Designing a minibinder against Modulator of Rnase II stability

The target is Modulator of Rnase II stability, a gammaproteobacterial protein of which the chain used here may be a single domain. All structures and outcomes in what follows are computed from models and their interface scores; none has been measured at the bench.

The target chain reads: MGLCILIWIILKKVNDAYGHLFGDQLLRDVSLAILSCLEHDQVLARPGGDEFLVLASNTSQSALEAMASRILTRLRLPFRIGLIEVYTSCSVGIALSPEHGSDSAAIIRHADTAMYTAKEGGRGQFCVFTPE

The starting minibinder, a 68-residue helical protein, reads: SSPHEKEYKLLADLIFEAAGPELSPEEREEFKKKLEEAVKKAIEEGMSLEEFWANLLKILKEFGLYYN

The predicted pose of the binder on its target:
């Protein structure tokens, strides 16, 4: 049995171009889109900024990879805010308990590391944390 | 020790770290106490991890933090 966490980032360019009220509405719409990809017993949290965290328990790595793929696919679709149509992308990092850490800070940090690896690899993808 | 004591504590800590920052300091302290009470009860009862997770989600909902 494992606990898995996802972290990802929305592209910064969108928020700067249209001001803070537009950015807030985009983040709300992205939140709803992510929620539509989760099982009812999974948690979406926003630790801050343009980052989201998904907490899942009693699941598998392959199930989380499938969920990450659904999120990636869903977020490739444009968001419409008023008359403006916005394309964004995300990067997803996955870390598993206990394989990738025995405390919450380590697991969150390792999911964040995997997410930045996915971002540096070209975005629009997920990575599972690998100890190295 | 309890067969899942480490897992109960880990899951509660993750919930607190991920969702707790959205609460006022007073609500955050109450949230922490509720999570600690849930862990204590789970240890005493030898609760399954599935049942424990469901209890954590109820606490999140009580504090307006459960978004699913």
């Amino acid at each position: 049995m494992g606990l898995c966490i996802l972290i990802w980032i929305i592209l910064k360019k969108v928020n700067d171009a249209y001001g803070h009220l537009f950015g807030d509405q985009l983040l709300r719409d992205v939140s709803l889109a992510i929620l539509s990809c989760l099982e009812h017993d999974q948690v979406l949290a926003r630790p801050g900024g343009d980052e989201f965290l998904v907490l899942a328990s009693n699941t598998s790595q392959s199930a989380l990879e499938a969920m990450a793929s659904r999120i990636l696919t869903r977020l490739r679709l444009p968001f419409r805010i008023g008359l403006i149509e916005v394309y964004t992308s995300c990067s997803v990092g996955i870390a598993l308990s206990p394989e990738h850490g025995s405390d919450s800070a380590a697991i969150i940090r390792h999911a964040d590391t995997a997410m930045y690896t996915a971002k540096e690899g070209g975005r629009g993808q997920f990575c599972v944390f690998t100890p190295e | 020790s309890s067969p899942h004591e480490k897992e109960y504590k880990l899951l509660a800590d993750l919930i607190f770290e991920a969702a707790g920052p959205e609460l006022s300091p007073e609500e955050r302290e109450e949230f922490k106490k509720k999570l600690e009470e849930a862990v204590k009860k789970a240890i005493e009862e030898g609760m399954s991890l599935e049942e424990f997770w469901a209890n954590l989600l109820k606490i999140l909902k009580e504090f307006g933090l459960y978004y699913n």

The starting design sits on the target mainly through its first and third helices, with its C-terminal loop adding contacts at the edge. In helix 1, Leu10 and Leu14 lean on a target helix around Ser104, Ile107 and Ile108, while Ile15 and Ala18 rest on Leu55 in a target strand. Glu17 hydrogen-bonds to target Ser104. In helix 3, Trp53 covers Val43, Leu55, Ala56 and Ser57 and hydrogen-bonds to the backbone of Asp41, with Leu57 and Leu60 alongside. The surface is thus largely greasy, with polar groups around its rim. This design is our first reference, and each mutant is compared with the best design so far.

The first mutant carries Ile15Met, in the middle of helix 1, and is predicted to outperform the reference. Ile15 touches target Leu55; Met15 makes lighter contact with Leu55 but also reaches Val43. Methionine is long, flexible and nonpolar, so it probably suits a patch made of two greasy side chains, although the contacts are too light to explain the gain fully. Ile15Met is kept, and its carrier becomes the reference.

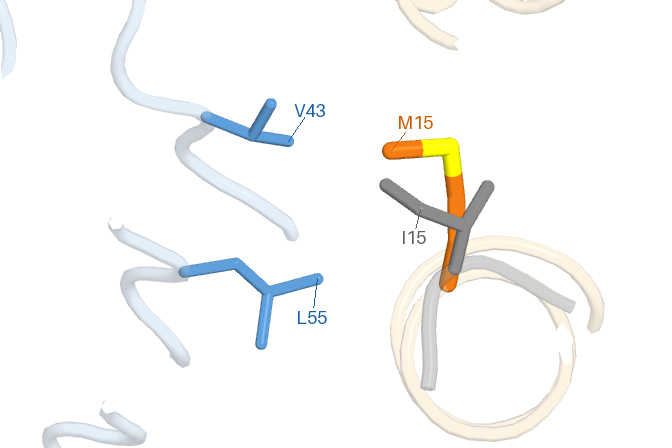
Close-up of Ile15Met, with the old side chain in gray, the new one in orange and target residues Val43 and Leu55 in blue. The close-ups each come from a single predicted structure, whose polar contacts are dashed; only those that persist from model to model count as bonds in the text.

The second mutant combines Met15Ile, Pro21Thr, Glu22Leu and Leu49Glu. Computationally, it binds far less favorably than the reference. Thr21 trades Pro21's contact with target Pro47 for a hydrogen bond to that residue's backbone. Leu22 leaves Arg46 for Pro47, Ile15 keeps only a light touch on Leu55, and residue 49 stays at the margin. Elsewhere, Ala18 loses Leu55 and Leu57 loses Asp41. That wider loosening may account for part of the drop, but four changes made together cannot be separated. The reference stays as it was.

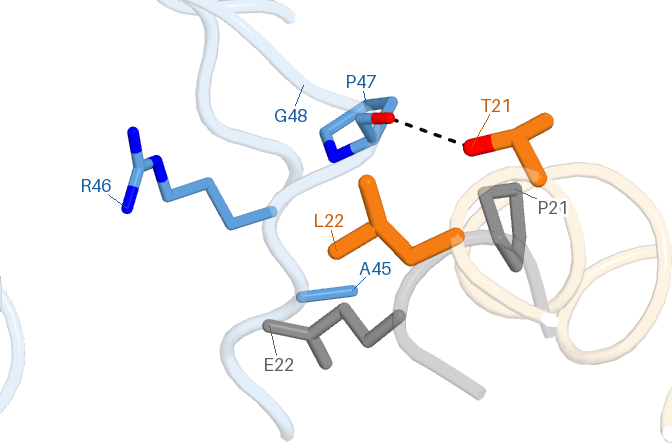
Close-up of Glu22Leu and Pro21Thr, with target residues Ala45, Arg46, Pro47 and Gly48.

The third mutant carries Glu7Val, near the start of helix 1. If this substitution is made, binding to the target is likely to be far poorer. Glu7 has no lasting contact with the target in the reference, and the model does not place Val7 reliably. The contacts therefore do not explain the result. It is a useful reminder that a residue can matter to a prediction without visibly touching the partner. The reference does not change.

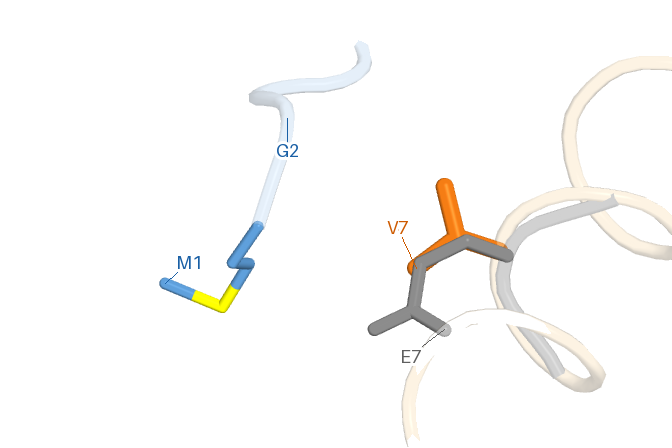
Close-up of Glu7Val, with target residues Met1 and Gly2.

The fourth mutant carries Leu57Phe, in helix 3, and is predicted to underperform the reference by a wide margin. Leu57 touches only target Asp41, whereas Phe57 spreads over Asp41, Gln42 and Val43. Yet Leu14 loses Cys4, Tyr66 loses its hydrogen bond to the backbone of His40, and Asn68 loses its contact with His40. The likely reading is that the bulkier ring gains surface locally at the expense of its neighbors. Leu57 is retained in the reference.

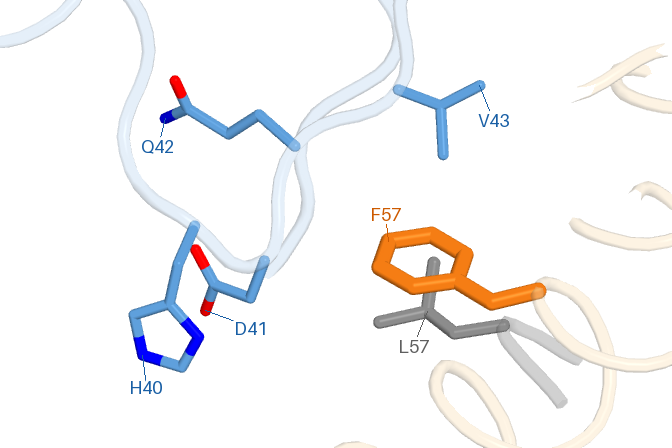
Close-up of Leu57Phe, with target residues His40, Asp41, Gln42 and Val43.

The fifth mutant carries Glu17Leu, in helix 1 facing the target helix. Computationally, it binds about as well as the reference. Both side chains rest on Ile108, and Met15 gains a firmer contact with Val43. Leucine is a natural match for a greasy isoleucine, but here it covers no target residue that glutamate had not already reached, which may be why the prediction hardly moves. The substitution is not carried forward.

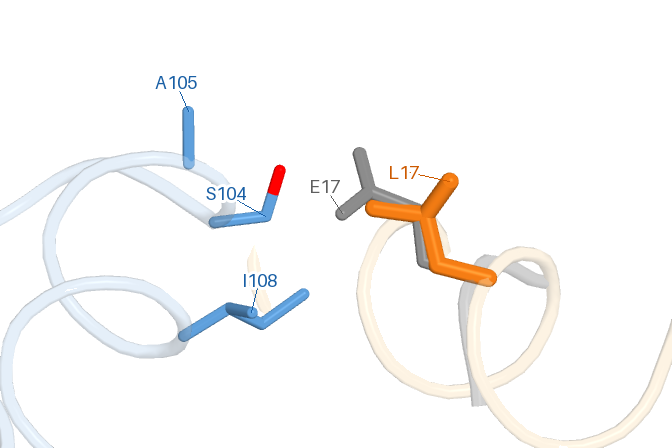
Close-up of Glu17Leu, with target residues Ser104, Ala105 and Ile108.

The sixth mutant carries Leu11Tyr, on helix 1 beside the target's first strand. If this substitution is made, binding to the target is likely to be better. Leu11 sits against Cys4; Tyr11 keeps that contact and adds a hydrogen bond to the backbone of Leu3. Met15 also gains Val43, while Trp53 gives it up. Tyrosine offers both a ring for packing and a hydroxyl for hydrogen bonding, a plausible reason for the gain. This mutant becomes the reference.

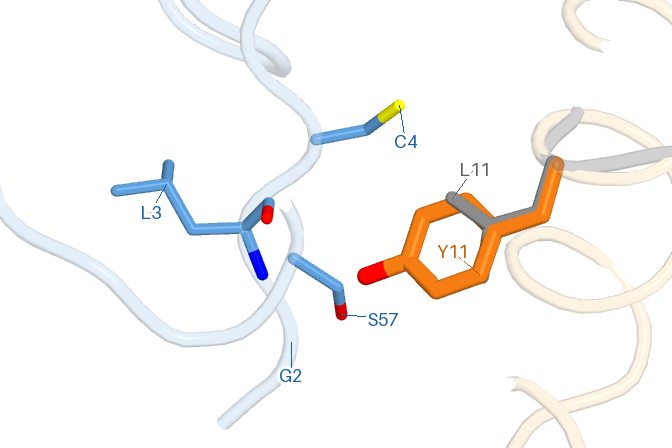
Close-up of Leu11Tyr, with target residues Gly2, Leu3, Cys4 and Ser57.

The seventh mutant carries Ala19Phe, further along helix 1, and is predicted to outperform the reference. Ala19 only grazes target Ala45, whereas Phe19 lies across Val43, Leu44 and Ala45. Tyr66 gains Val43 as well, though Met15 loses it and Ala18 loses Leu55. A large nonpolar ring probably fills space over this strand that alanine is too small to reach. Phe19 joins the reference.

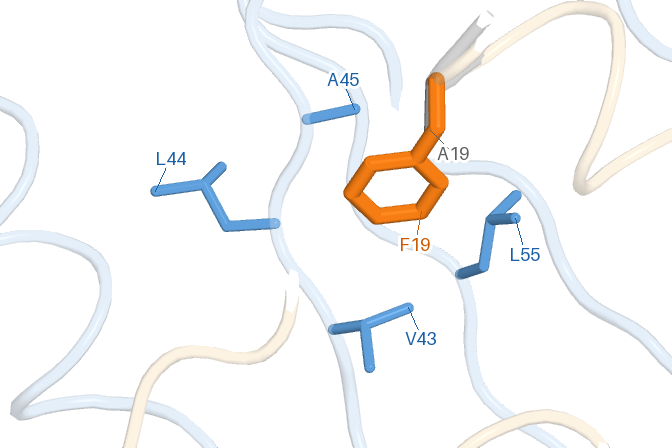
Close-up of Ala19Phe, with target residues Val43, Leu44, Ala45 and Leu55.

The eighth mutant carries Leu14Met, at the center of helix 1's contact face. Computationally, it binds comparably to the reference. Leu14 touches Cys4, Ser104 and Ile108; Met14 keeps the first two, exchanges Ile108 for Ile107, and adds Leu6 and Leu55. Tyr67, in the loop, loses Leu35. Both side chains are nonpolar and similar in size, so it is reasonable that either one serves. The reference keeps Leu14.

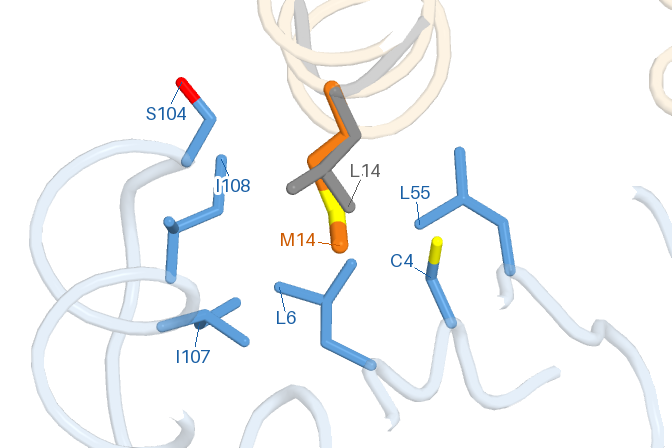
Close-up of Leu14Met, with target residues Cys4, Leu6, Leu55, Ser104, Ile107 and Ile108.

The ninth mutant combines Glu17Tyr, Glu22Met, Glu29Lys and Tyr67Asn. If these substitutions are made together, binding to the target is likely to be better. Glu17 hydrogen-bonds to Ser104 and touches Ile108; Tyr17 gives up the hydrogen bond but covers Trp8, Leu53 and Ile108. Met22 keeps contact with Arg46 and adds Ala45, though it loses Glu22's hydrogen bond to the Arg46 backbone. Residue 29, in helix 2, has no steady contact before or after, and Asn67 loses Tyr67's contact with Leu35. Nearby, Tyr11 now also packs against Ser57 and hydrogen-bonds to it. The broader nonpolar coverage from Tyr17 may contribute, but the four changes are not tested apart. All four enter the reference.

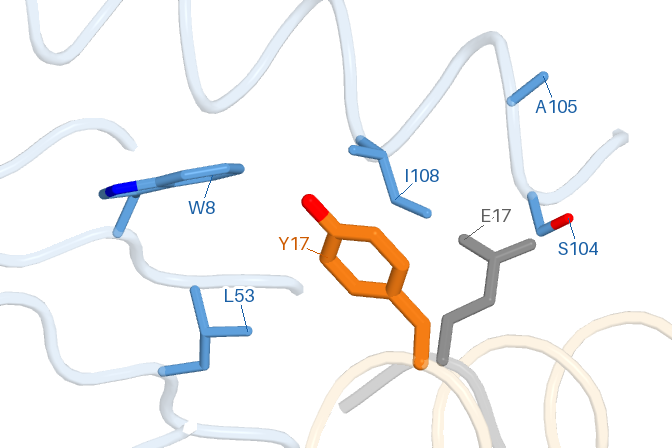
Close-up of Glu17Tyr, with target residues Trp8, Leu53, Ser104, Ala105 and Ile108.

The tenth mutant carries Met15Ile, returning the starting residue to this position, and is predicted to match the reference. Met15 touches Val43 and Leu55; Ile15 keeps only Leu55. In the starting design, methionine was favored over isoleucine here, but the surroundings have changed. Phe19 now covers Val43 too, which may make the lost contact less costly. Met15 stays in the reference.

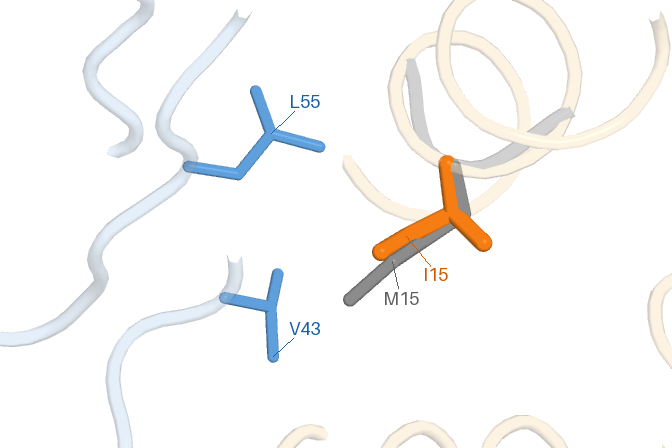
Close-up of Met15Ile, with target residues Val43 and Leu55.

The eleventh mutant carries Leu10Val, early in helix 1. Computationally, it binds on a par with the reference. Leu10 touches Asp103 and Ser104, while the shorter Val10 holds only Asp103. Asp13 gains a hydrogen bond to Ser104, and Tyr11 loses its packing against Ser57. The small loss of nonpolar reach may be balanced by the new polar contact. The reference is unchanged.

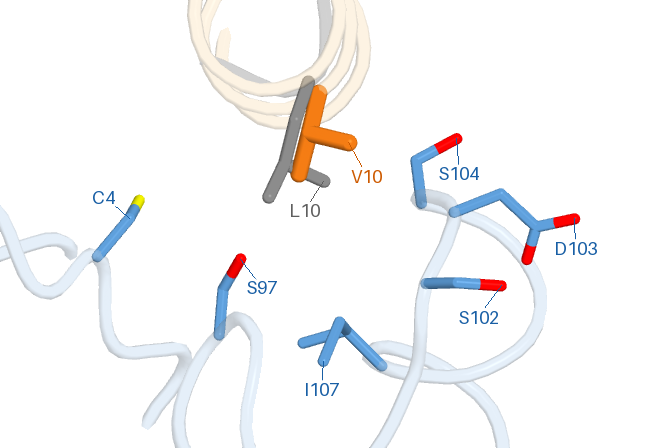
Close-up of Leu10Val, with target residues Cys4, Ser97, Ser102, Asp103, Ser104 and Ile107.

The twelfth mutant carries Glu50Tyr, in helix 3 at the edge of the interface. If this substitution is made, binding to the target is likely to be comparable. Glu50 and Tyr50 both make only a glancing contact with Asn58. A larger aromatic side chain helps only if it finds a surface to cover, and here it apparently finds none. Glu50 remains in the reference.

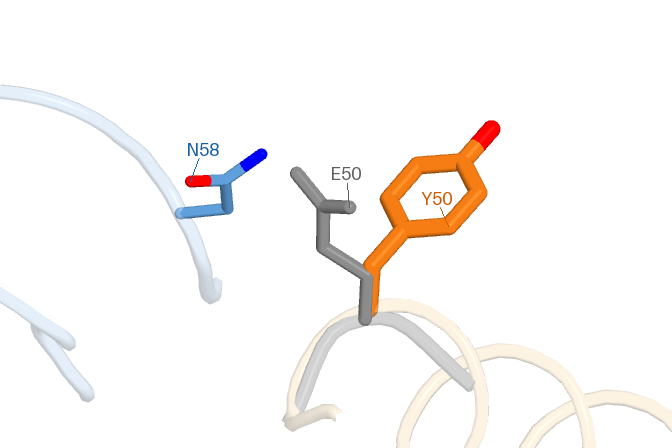
Close-up of Glu50Tyr, with target residue Asn58.

The thirteenth mutant combines Tyr11Trp, Tyr17Leu, Ala18Glu and Leu49Val, and is predicted to underperform the reference by a large margin. Trp11 reaches Met1, Ala56 and Ser57 but loses Cys4 and both of Tyr11's hydrogen bonds. Leu17 drops Trp8 and Leu53 and only skims Ser104 and Ile108. Glu18 still meets Leu53 and adds Ile108, while residue 49 remains peripheral. The lost aromatic coverage at position 17 may contribute, but no single change can be held responsible. The reference stands.

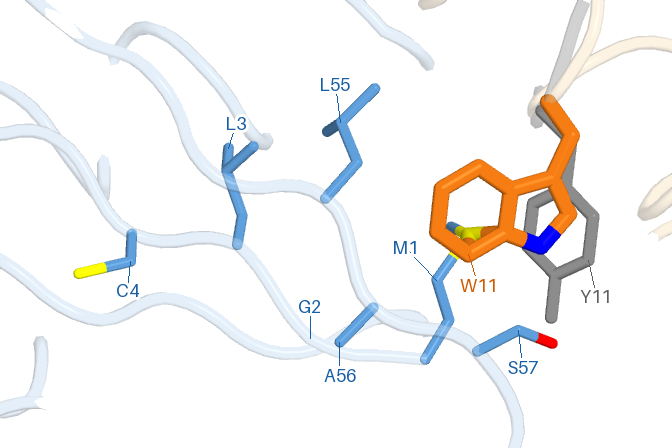
Close-up of Tyr11Trp, with target residues Met1, Gly2, Leu3, Cys4, Leu55, Ala56 and Ser57.

The fourteenth mutant carries Tyr11Glu alone. Computationally, it binds about as favorably as the reference. Glu11 keeps the contact with Cys4 and the hydrogen bond to Ser57, but loses the one to the Leu3 backbone and the packing against Ser57. Since both side chains can hydrogen-bond to Ser57, that shared contact may help hold the prediction level. Tyr11 is retained.

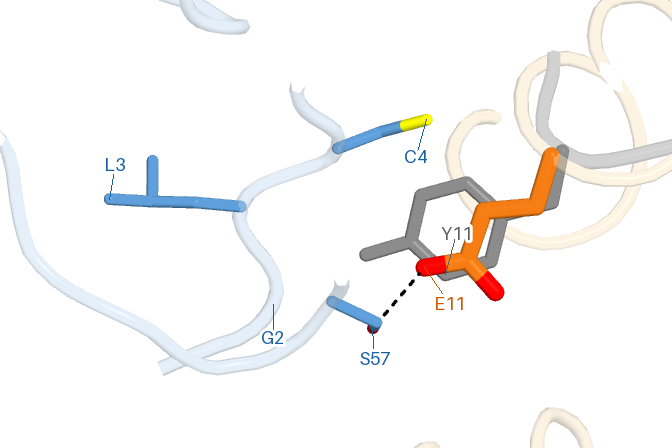
Close-up of Tyr11Glu, with target residues Gly2, Leu3, Cys4 and Ser57.

The fifteenth mutant combines Asp13Leu, Met15Asn, Glu50Gln and Leu60Phe. If these substitutions are made, binding to the target is likely to be far poorer. In the reference, Asp13 touches Ser104, Met15 covers Val43 and Leu55, and Leu60 rests on Val43; the model places none of the four replacements reliably. Polar asparagine is a doubtful partner for Val43 and Leu55, but its share of the loss cannot be isolated. None of the four is adopted.

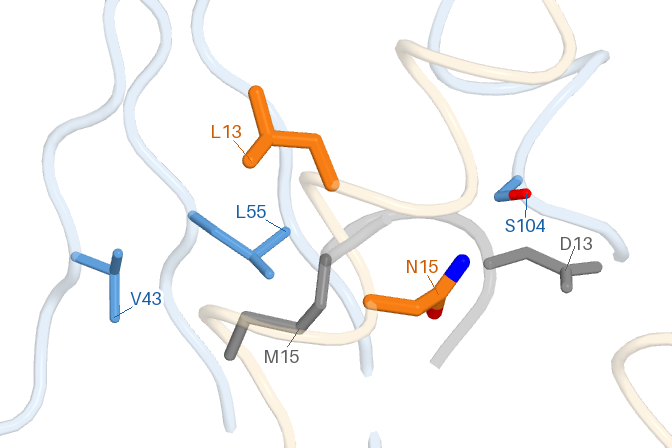
Close-up of Met15Asn and Asp13Leu, with target residues Val43, Leu55 and Ser104.

The sixteenth mutant carries Leu49Pro, in helix 3, and is predicted to match the reference. Leu49 only brushes Gly2, and Pro49 has no lasting contact, so little is lost at the interface. Proline often disturbs helices, however, so a level prediction is a weak argument for using it. Leu49 stays.

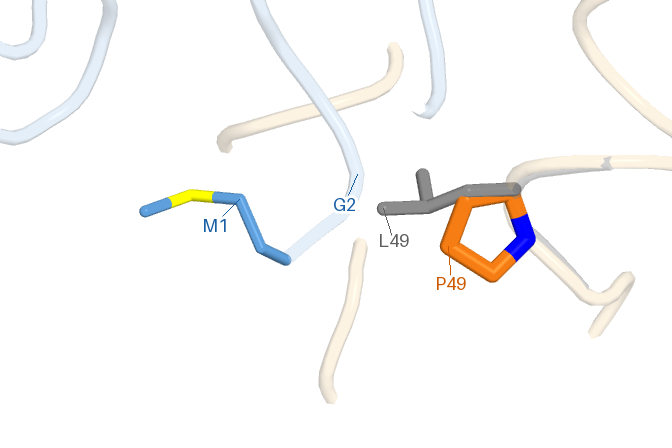
Close-up of Leu49Pro, with target residues Met1 and Gly2.

The best design is therefore the mutant from the ninth trial, which carries Leu11Tyr, Ile15Met, Glu17Tyr, Ala19Phe, Glu22Met, Glu29Lys and Tyr67Asn. It is predicted to bind far better than the starting design, and its modelled interface is confident.

The final sequence reads: SSPHEKEYKLYADLMFYAFGPMLSPEERKEFKKKLEEAVKKAIEEGMSLEEFWANLLKILKEFGLYNN

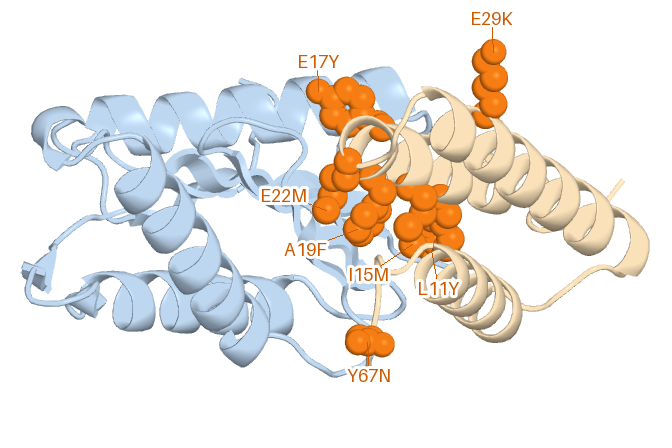
The whole final complex, with the target in pale blue, the binder in pale orange, and the side chains that differ from the start as orange spheres.

What does this target want from a binder? The predictions favor a helix whose nonpolar face covers the strand residues Val43, Leu44, Ala45 and Leu55 and the helix residues Ile107 and Ile108. Position 19 favors a large aromatic over alanine. Positions 10, 14 and 15 favor nonpolar side chains, with some freedom of choice: valine serves as well as leucine at 10, methionine as well as leucine at 14, and isoleucine as well as methionine at 15 once Phe19 is present. Position 11 favors a side chain that can touch Cys4 and also hydrogen-bond, as tyrosine and glutamate both do. At position 17, tyrosine covers the most nonpolar surface, though its benefit is seen only in company with other changes.

In helix 3, Leu57 is best left alone, since a larger ring there is predicted to cost far more than it gains. Trp53 spans several target residues in the final model and is sensibly kept, although no replacement is tested. Glu7 also deserves to stay, for reasons the contacts do not reveal. Positions 49 and 50 lie at the margin, where single changes do little. Asparagine at 15, glutamate at 18 and tryptophan at 11 appear only in combinations predicted to be far worse, so they call for caution rather than a verdict. The broader lesson is to judge a new side chain by what its neighbors keep as well as by what it touches itself.